The target is the surface antigen-like protein from Emiliania huxleyi.

Target sequence: VPDGVIALEGNAFRDCSALTAVTLPDSLTKIGGSAFSGCSALTAVTLPDSLTKIGGGAFCGLTTVTLPDSLTSIGDQAFDGCDSLTAVTLPGSLTSIGRCAFYCCSALTAVTLPDSL

Starting minibinder: GPSVRFPPKLRRRLLRVVKEKPDAVRRVKRELRAAESAQEIRRAITNFLSDALGMNAENIGRLLASFSEEQIEAARDEMLRVLEEQ

Computed backbone of the complex, before any changes:
């Protein structure tokens, strides 16, 4: 993704099932809905420290994720179906979480709650 | 095994509630010990965090609904552990 991009639009990499890695620019504040939906080979992504919002249905294949301290909003089903994701730490900045954000995260065993919500 | 962790800042808030709102703490402990389903646990935790700490009940409810029954049981066990610390 080019430097200077502030937001990934909805469906930006939808169904890019061969995508194994992506570099997100430090300017990025928003990942749009379903941006990496169907990216079943994308098992990890580095989320930039400027990111404030993850849109609904954004990810499906992650085995790890580190949520940046700037993140305030996680959309509906944002990690739905990440069935190999084992741990998540919800950042203290989080003020909003959508329905079923971690639905079918069947391997998720370690969760750290946010300190406010 | 599943684990749910209360971060240090949240734990500090909960320990203050133990001192300042003992009736609320007694009520949630009773409800968590008596709960027979994950849904009862979710409701008890949601109501307690909302009433005692002012967290948004709808956000807490959505978060807890995303977790499995095993994770919800782990959350109950961790909350009881934290609230029973002296």

Every structure and outcome here is computed, and no binding has been measured.

## Round 1: The first helix

Binder Leu10 grazes target Leu113, Pro114 and Asp115, while binder Arg13 hydrogen-bonds to that aspartate's backbone. What does L10F+R13L do to the starting design, the initial baseline?

Prediction: The modelled interface deteriorates, and no reliable pose emerges. Leucine cannot replace arginine's side-chain hydrogen bond, and phenylalanine may crowd the site.

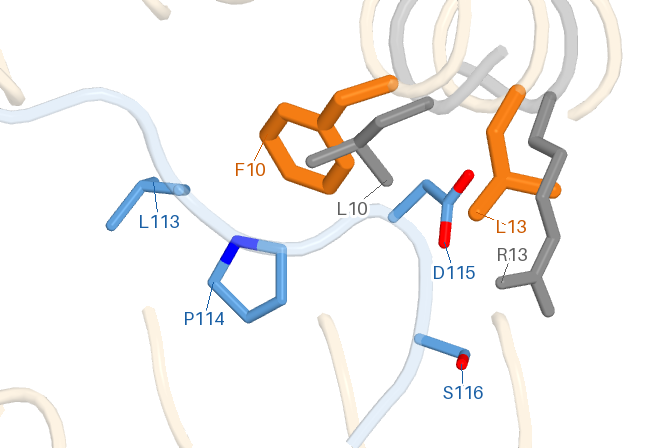
L10F+R13L overlaid on the baseline pose near target Leu113 to Ser116, with old side chains gray, new ones orange and target residues blue. The close-ups each come from a single predicted structure, whose polar contacts are dashed; some don't hold up in repeat predictions, and the text doesn't count them.

## Round 2: Positions 63 and 67

Binder Leu63 rests against target Leu90, Ile97 and Leu117, and binder Phe67 against target Phe102, Leu108 and Val111. How does L63I+F67E fare?

Prediction: The modelled interface deteriorates, leaving the binder's placement uncertain. A charge among these nonpolar residues is probably costly, though isoleucine's shape may also matter.

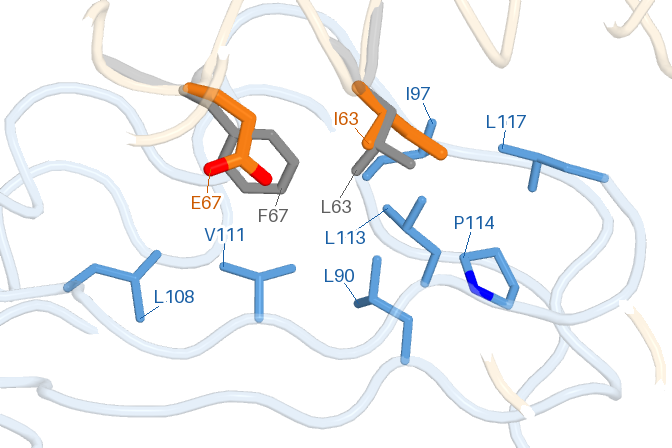
L63I+F67E overlaid on the baseline pose near target Leu90, Ile97, Leu108 and Val111.

## Round 3: Positions 13 and 56

Binder Arg13 bonds to the backbone of target Asp115, and binder Asn56 pairs backbones with target Leu117. What follows from R13Y+N56M?

Prediction: Again the modelled interface deteriorates, with no dependable pose. Tyrosine may suit the acidic neighbour less than arginine does, but methionine could share the blame.

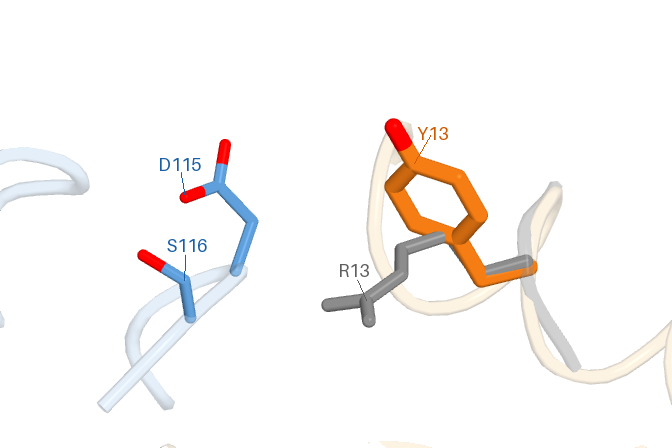
R13Y overlaid on the baseline pose beside target Asp115 and Ser116.

## Round 4: Positions 7 and 62

Binder Pro7 touches target Thr112, Leu113 and Asp115, and binder Arg62 lies along target Ile97, Gly98 and Arg99. What does P7S+R62N change?

Prediction: The modelled interface improves, making this the baseline. Binder Ser7 hydrogen-bonds to the backbone of target Leu113, and binder Asn62 to that of target Ile97. Serine supplies the backbone NH that proline lacks, and asparagine removes a positive charge near target Arg99. Either could help.

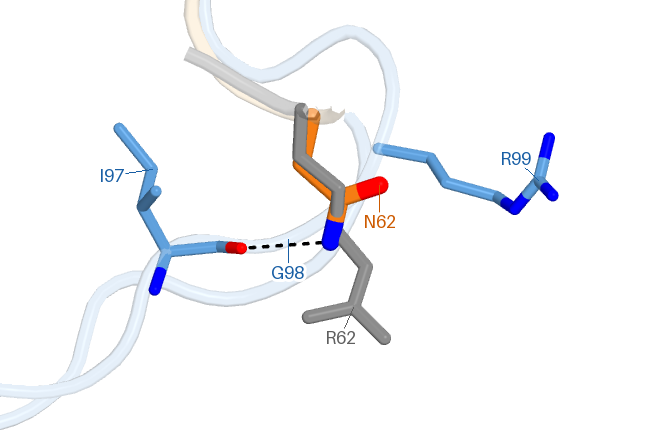
R62N beside target Ile97, Gly98 and Arg99.

## Round 5: Positions 9, 56 and 66

Binder Lys9, Asn56 and Ser66 meet target Asp115, the Leu117 backbone, and Cys100 with Phe102, respectively. How does K9N+N56M+S66V compare?

Prediction: The modelled interface deteriorates sharply, and no credible pose remains. Losing the positive charge beside target Asp115 is one possible cause.

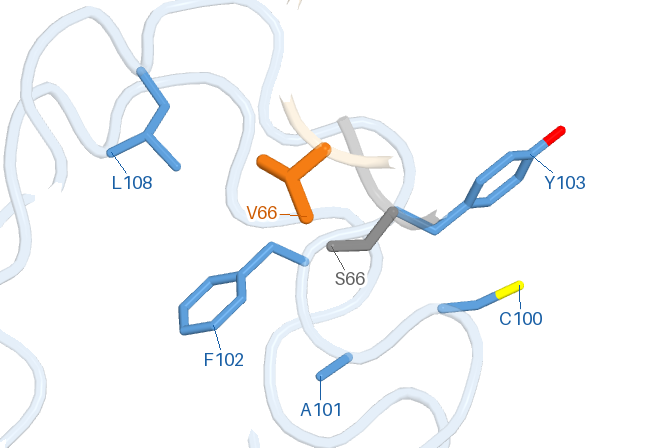
S66V near target Cys100, Ala101 and Phe102.

## Round 6: Position 7

Binder Ser7 bonds to the backbone of target Leu113 through its own backbone and its hydroxyl. What does S7Q do?

Prediction: The modelled interface deteriorates. Binder Gln7 keeps the backbone pairing and touches target Pro114, but the side-chain bond goes. A compact residue seems to fit better.

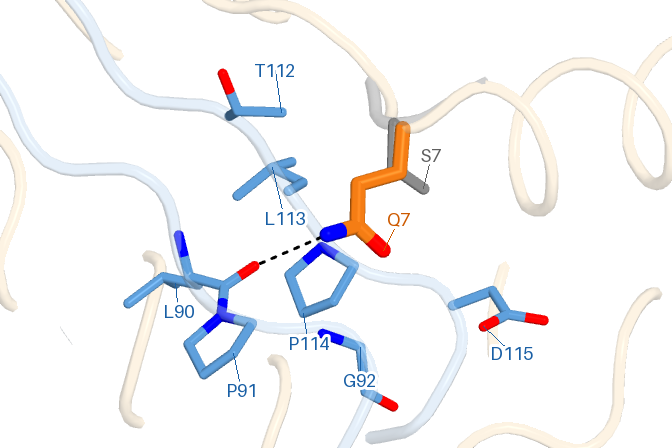
S7Q near target Thr112, Leu113 and Pro114.

## Round 7: Positions 1, 5 and 13

Binder Gly1 brushes target Thr109, and binder Arg5 pairs backbones with target Val111 and Leu113. Binder Arg13 now forms a salt bridge with target Asp115. What comes of G1R+R5L+R13V?

Prediction: The modelled interface deteriorates badly, without a trustworthy pose. Valine cannot form that salt bridge, a plausible but unisolated cause.

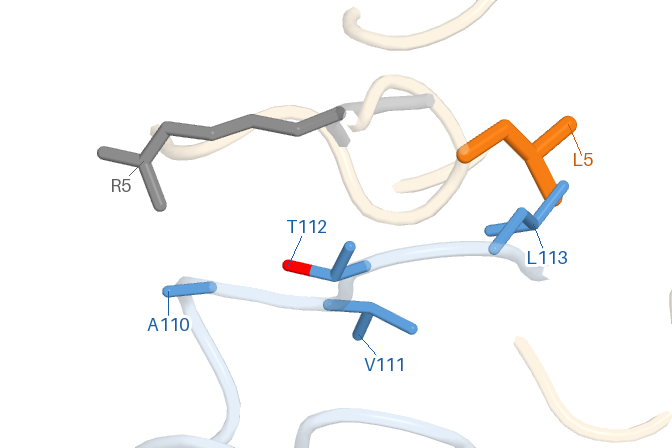
R5L overlaid on the baseline pose beside target Ala110 to Leu113.

## Round 8: Positions 10 and 59

Binder Leu10 sits against target Leu113, Pro114 and Asp115. Binder Asn59 bonds to the backbones of target Thr95 and Ile97 and touches Leu117. Where does L10Y+N59S lead?

Prediction: The modelled interface deteriorates greatly, and the pose is unresolved. Serine may be too short to bridge those backbones, and tyrosine may need extra room.

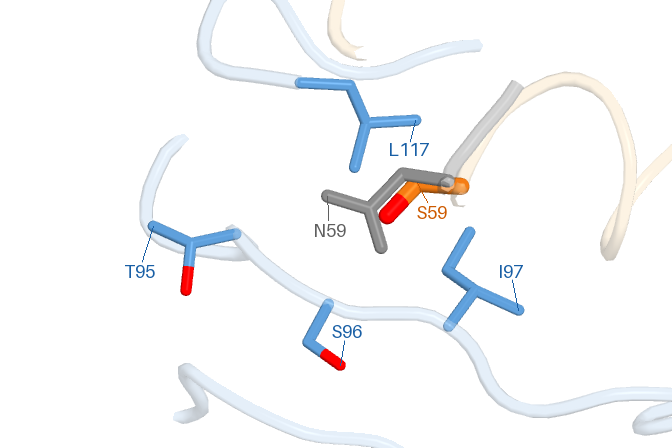
N59S near target Thr95, Ser96, Ile97 and Leu117.

## Round 9: Positions 7, 10 and 66

Binder Ser7 bonds to target Leu113, binder Leu10 covers target Leu113 to Asp115, and binder Ser66 touches target Cys100 and Phe102. What about S7W+L10F+S66D?

Prediction: The modelled interface deteriorates steeply, with no convincing placement. Large rings close together may crowd the target, and aspartate puts charge beside a nonpolar surface.

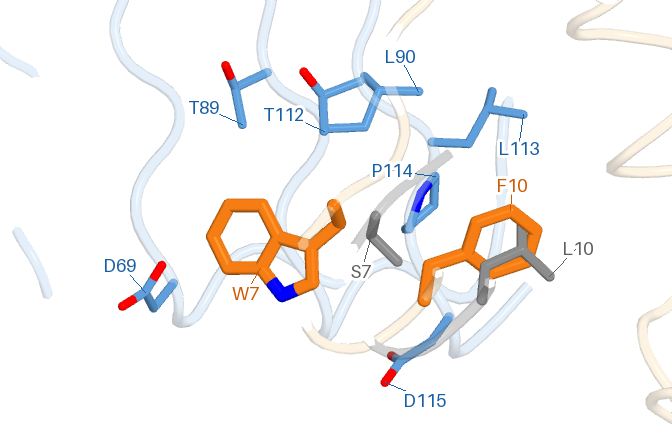
S7W+L10F near target Thr112 to Asp115.

## Round 10: Positions 10, 55 and 62

Binder Leu10 contacts target Leu113 to Asp115, and binder Met55 contacts target Asp115 and Leu117. Binder Asn62 bonds to the backbone of target Ile97. How does L10R+M55T+N62V perform?

Prediction: The modelled interface deteriorates severely, yielding no reliable pose. Reduced nonpolar packing and the loss of asparagine's amide could each contribute.

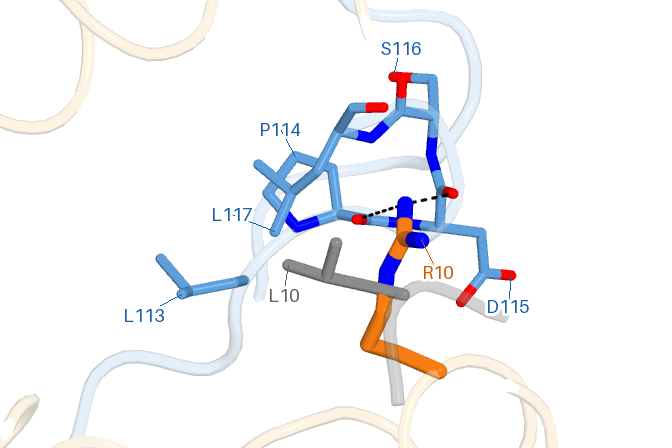
L10R near target Leu113 to Leu117.

## Round 11: Positions 3 and 60

Binder Ser3 pairs backbones with target Thr109 and Val111, and its hydroxyl bonds to the Thr109 backbone. Binder Ile60 touches target Leu117. What does S3W+I60Y bring?

Prediction: The modelled interface deteriorates. Binder Trp3 keeps the pairing but trades the hydroxyl bond for contact with target Ala110. Binder Tyr60 adds packing with target Leu113 and a bond to the Pro114 backbone. These contacts do not explain the decline.

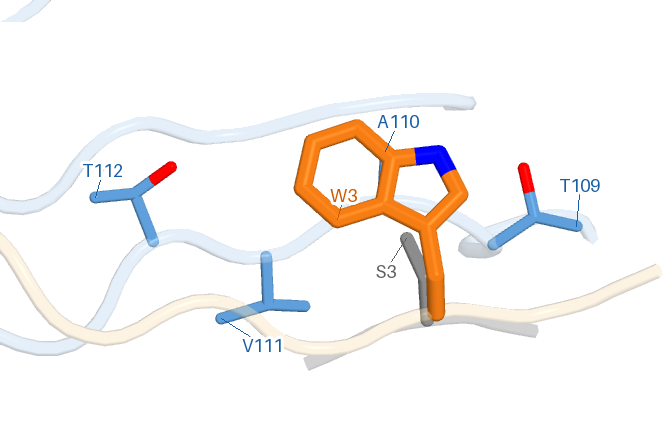
S3W beside target Thr109 to Thr112.

## Round 12: Positions 2, 7 and 67

Binder Pro2 skims target Thr109, binder Ser7 bonds to target Leu113, and binder Phe67 touches target Val111. What is the effect of P2E+S7P+F67L?

Prediction: The modelled interface holds roughly steady, and the baseline stays. Binder Glu2 contacts target Thr109, binder Pro7 trades hydrogen bonds for packing with target Thr112 and Leu113, and binder Leu67 only grazes target Val111. Gains and losses may cancel.

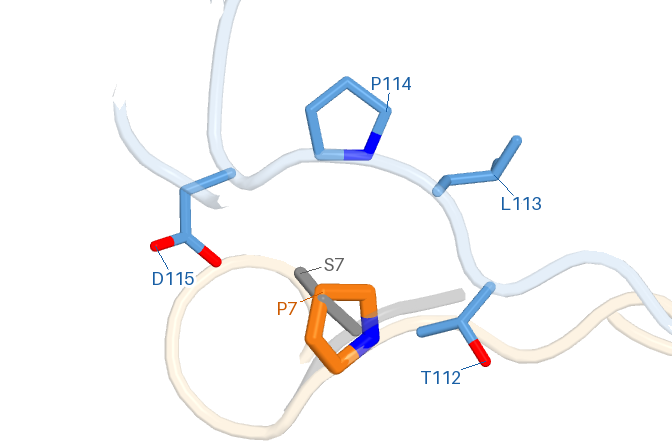
S7P near target Thr112 to Asp115.

## Round 13: Positions 5, 9 and 56

Binder Arg5 pairs backbones with target Val111 and Leu113, as binder Asn56 does with target Leu117. Binder Lys9 touches target Asp115. How does R5A+K9H+N56Y turn out?

Prediction: The modelled interface deteriorates. The backbone pairings survive, but binder His9 scarcely reaches target Asp115. Being shorter and mostly neutral, histidine may be the weak point.

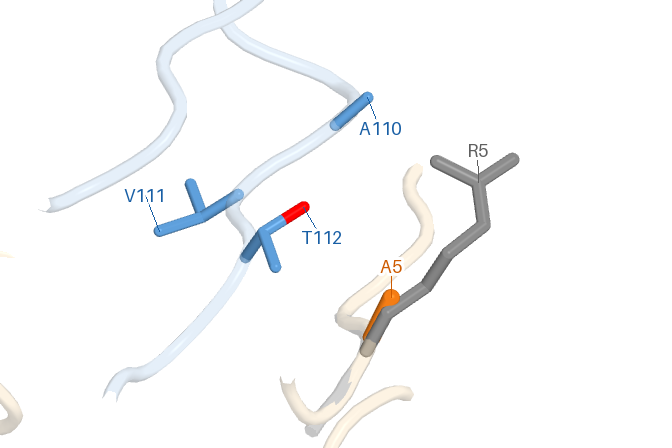
R5A beside target Ala110, Val111 and Thr112.

## Round 14: The N-terminus

Binder Gly1 makes only glancing contact with target Thr109. What does G1L do?

Prediction: The modelled interface deteriorates. Leucine stays just as peripheral, while binder Phe6 loses contact with target Leu113. The effect may be indirect, and its cause is unclear.

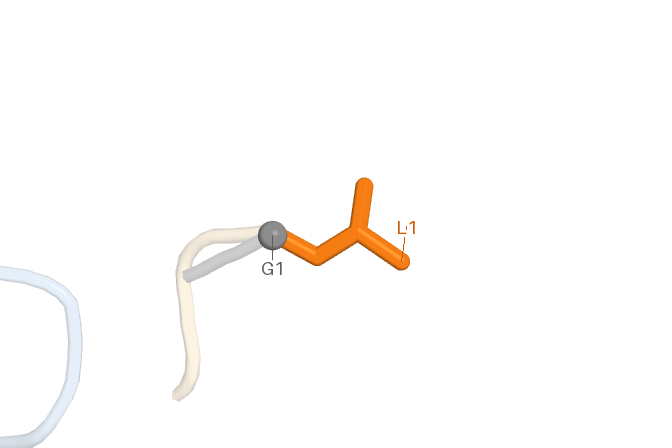
G1L, with no target residue close enough to draw.

## Round 15: Positions 5 and 10

Binder Arg5 pairs backbones with target Val111 and Leu113, and binder Leu10 lies against target Leu113 to Asp115. What happens with R5F+L10Y?

Prediction: The modelled interface deteriorates. Binder Tyr10 gains hydrogen bonds along that stretch, but binder Phe5 and Ser3 lose their backbone pairing with the target. The rings appear to displace the binder's strand.

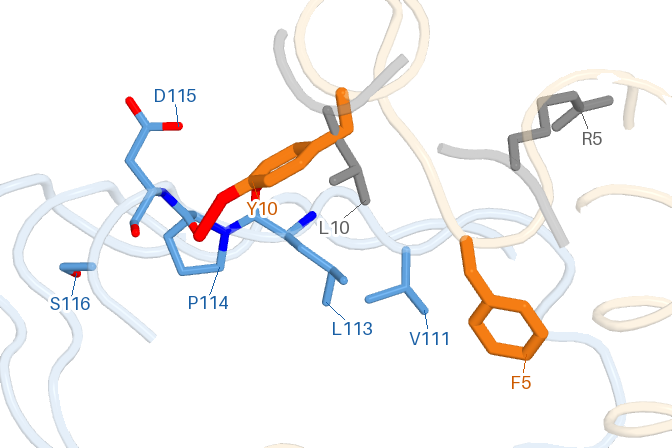
R5F+L10Y near target Val111 and Leu113 to Ser116, with the old binder overlaid on the new pose.

## Round 16: The fifth helix

Binder Gln71 hydrogen-bonds to the backbone of target Leu108. How does Q71L compare?

Prediction: The modelled interface improves greatly, and Q71L joins the baseline. Binder Leu71 nestles against target Leu108, Thr109 and Val111. Covering this largely nonpolar patch apparently outweighs the lost hydrogen bond.

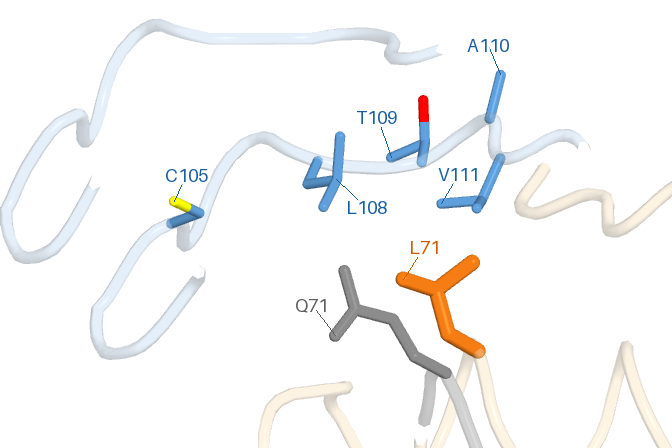
Q71L beside target Leu108, Thr109 and Val111.

## Round 17: Position 71

Binder Leu71 covers target Leu108, Thr109 and Val111. What does L71H change?

Prediction: The modelled interface deteriorates sharply. Binder His71 touches target Leu108 and Thr109 and bonds to their backbones, but misses Val111. As with glutamine, polar bonds seem a poor substitute for nonpolar packing.

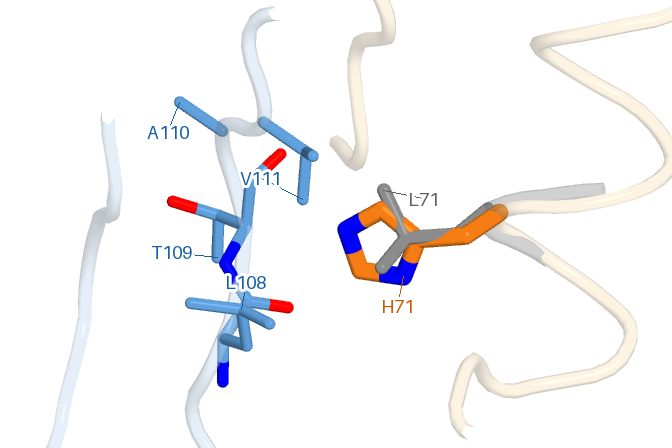
L71H beside target Leu108 to Val111.

## Round 18: Positions 1, 9 and 67

Binder Gly1 brushes target Thr109, binder Lys9 touches target Asp115, and binder Phe67 meets target Val111 and Leu113. What results from G1S+K9R+F67L?

Prediction: The modelled interface improves, and all three mutations enter the baseline. Binder Arg9 forms a salt bridge with target Asp115, binder Leu67 contacts target Phe102, and binder Ser1 stays peripheral. The salt bridge is a plausible contributor, though no mutation is isolated.

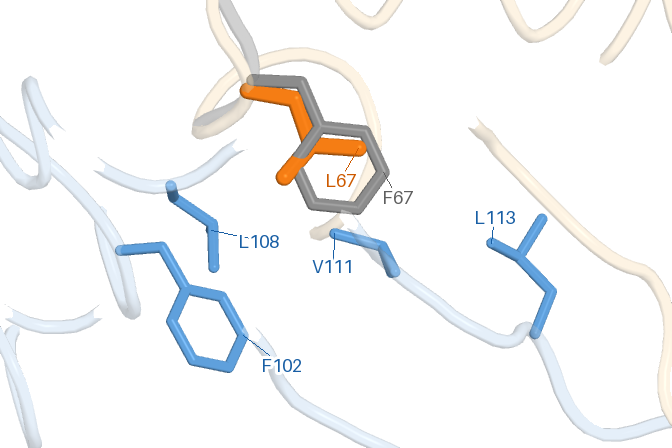
F67L near target Phe102, Leu108, Val111 and Leu113.

## Round 19: Positions 56, 59 and 63

Binder Asn56 pairs backbones with target Leu117, and binder Asn59 bonds to the backbones of target Thr95 and Ile97. Binder Leu63 contacts target Leu90, Ile97, Phe102 and Leu113. How does N56L+N59D+L63V fare?

Prediction: The modelled interface deteriorates severely. Binder Leu56 keeps its pairing, but binder Asp59 loses the bond to target Thr95, and binder Val63 no longer reaches target Phe102 or Leu113. Aspartate lacks asparagine's side-chain donor, and valine probably underfills the site.

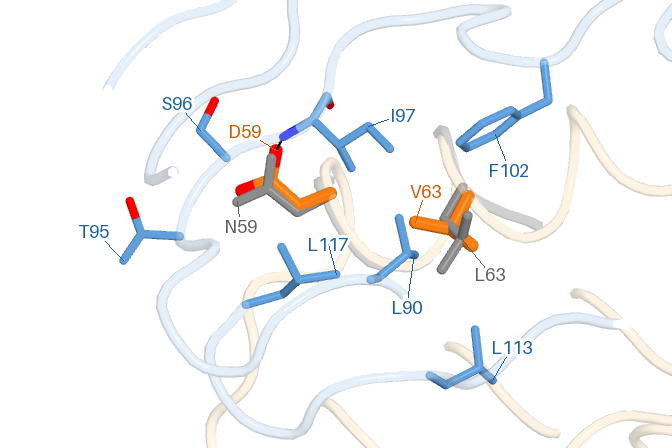
N59D+L63V near target Leu90, Thr95, Ile97, Phe102 and Leu113.

## What the predictions favor

The best design comes from round 18 and carries G1S+P7S+K9R+R62N+F67L+Q71L. Its modelled interface is confidently placed and far better than the starting one.

Final sequence: SPSVRFSPRLRRRLLRVVKEKPDAVRRVKRELRAAESAQEIRRAITNFLSDALGMNAENIGNLLASLSEELIEAARDEMLRVLEEQ

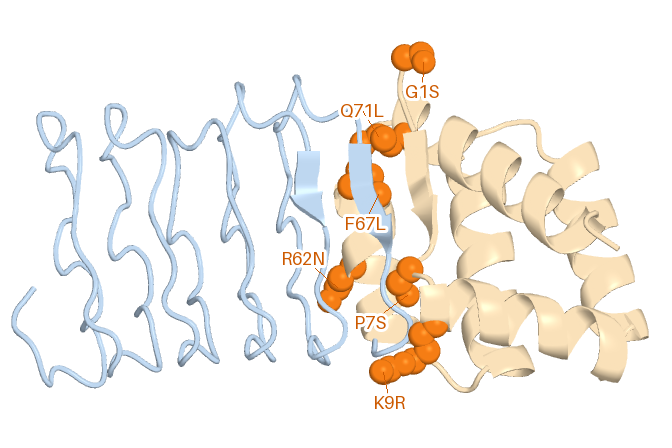
The final complex, with the target pale blue, the binder pale orange and side chains that differ from the start as orange spheres.

The predictions favor a binder strand whose positions 3, 5 and 7 pair backbones with target Thr109, Val111 and Leu113, with a compact side chain at 7. Binder position 56 likewise pairs with target Leu117.

Nonpolar packing has the clearest support at binder position 71, where leucine covers target Leu108, Thr109 and Val111. Binder leucines at 10, 63 and 67 add contact with target Leu90, Ile97, Phe102 and Leu113. Among polar residues, the models favor binder arginines at 9 and 13 beside target Asp115, and binder asparagines at 59 and 62 along the backbone of target Thr95 to Ile97.

The predictions disfavor glutamine or histidine at binder position 71, glutamine at 7 and leucine at 1. On weaker evidence from combined mutations, they also argue against bulky residues at 10, acids at 59, 66 or 67, branching near the backbone at 63, and removing the positive charges beside target Asp115.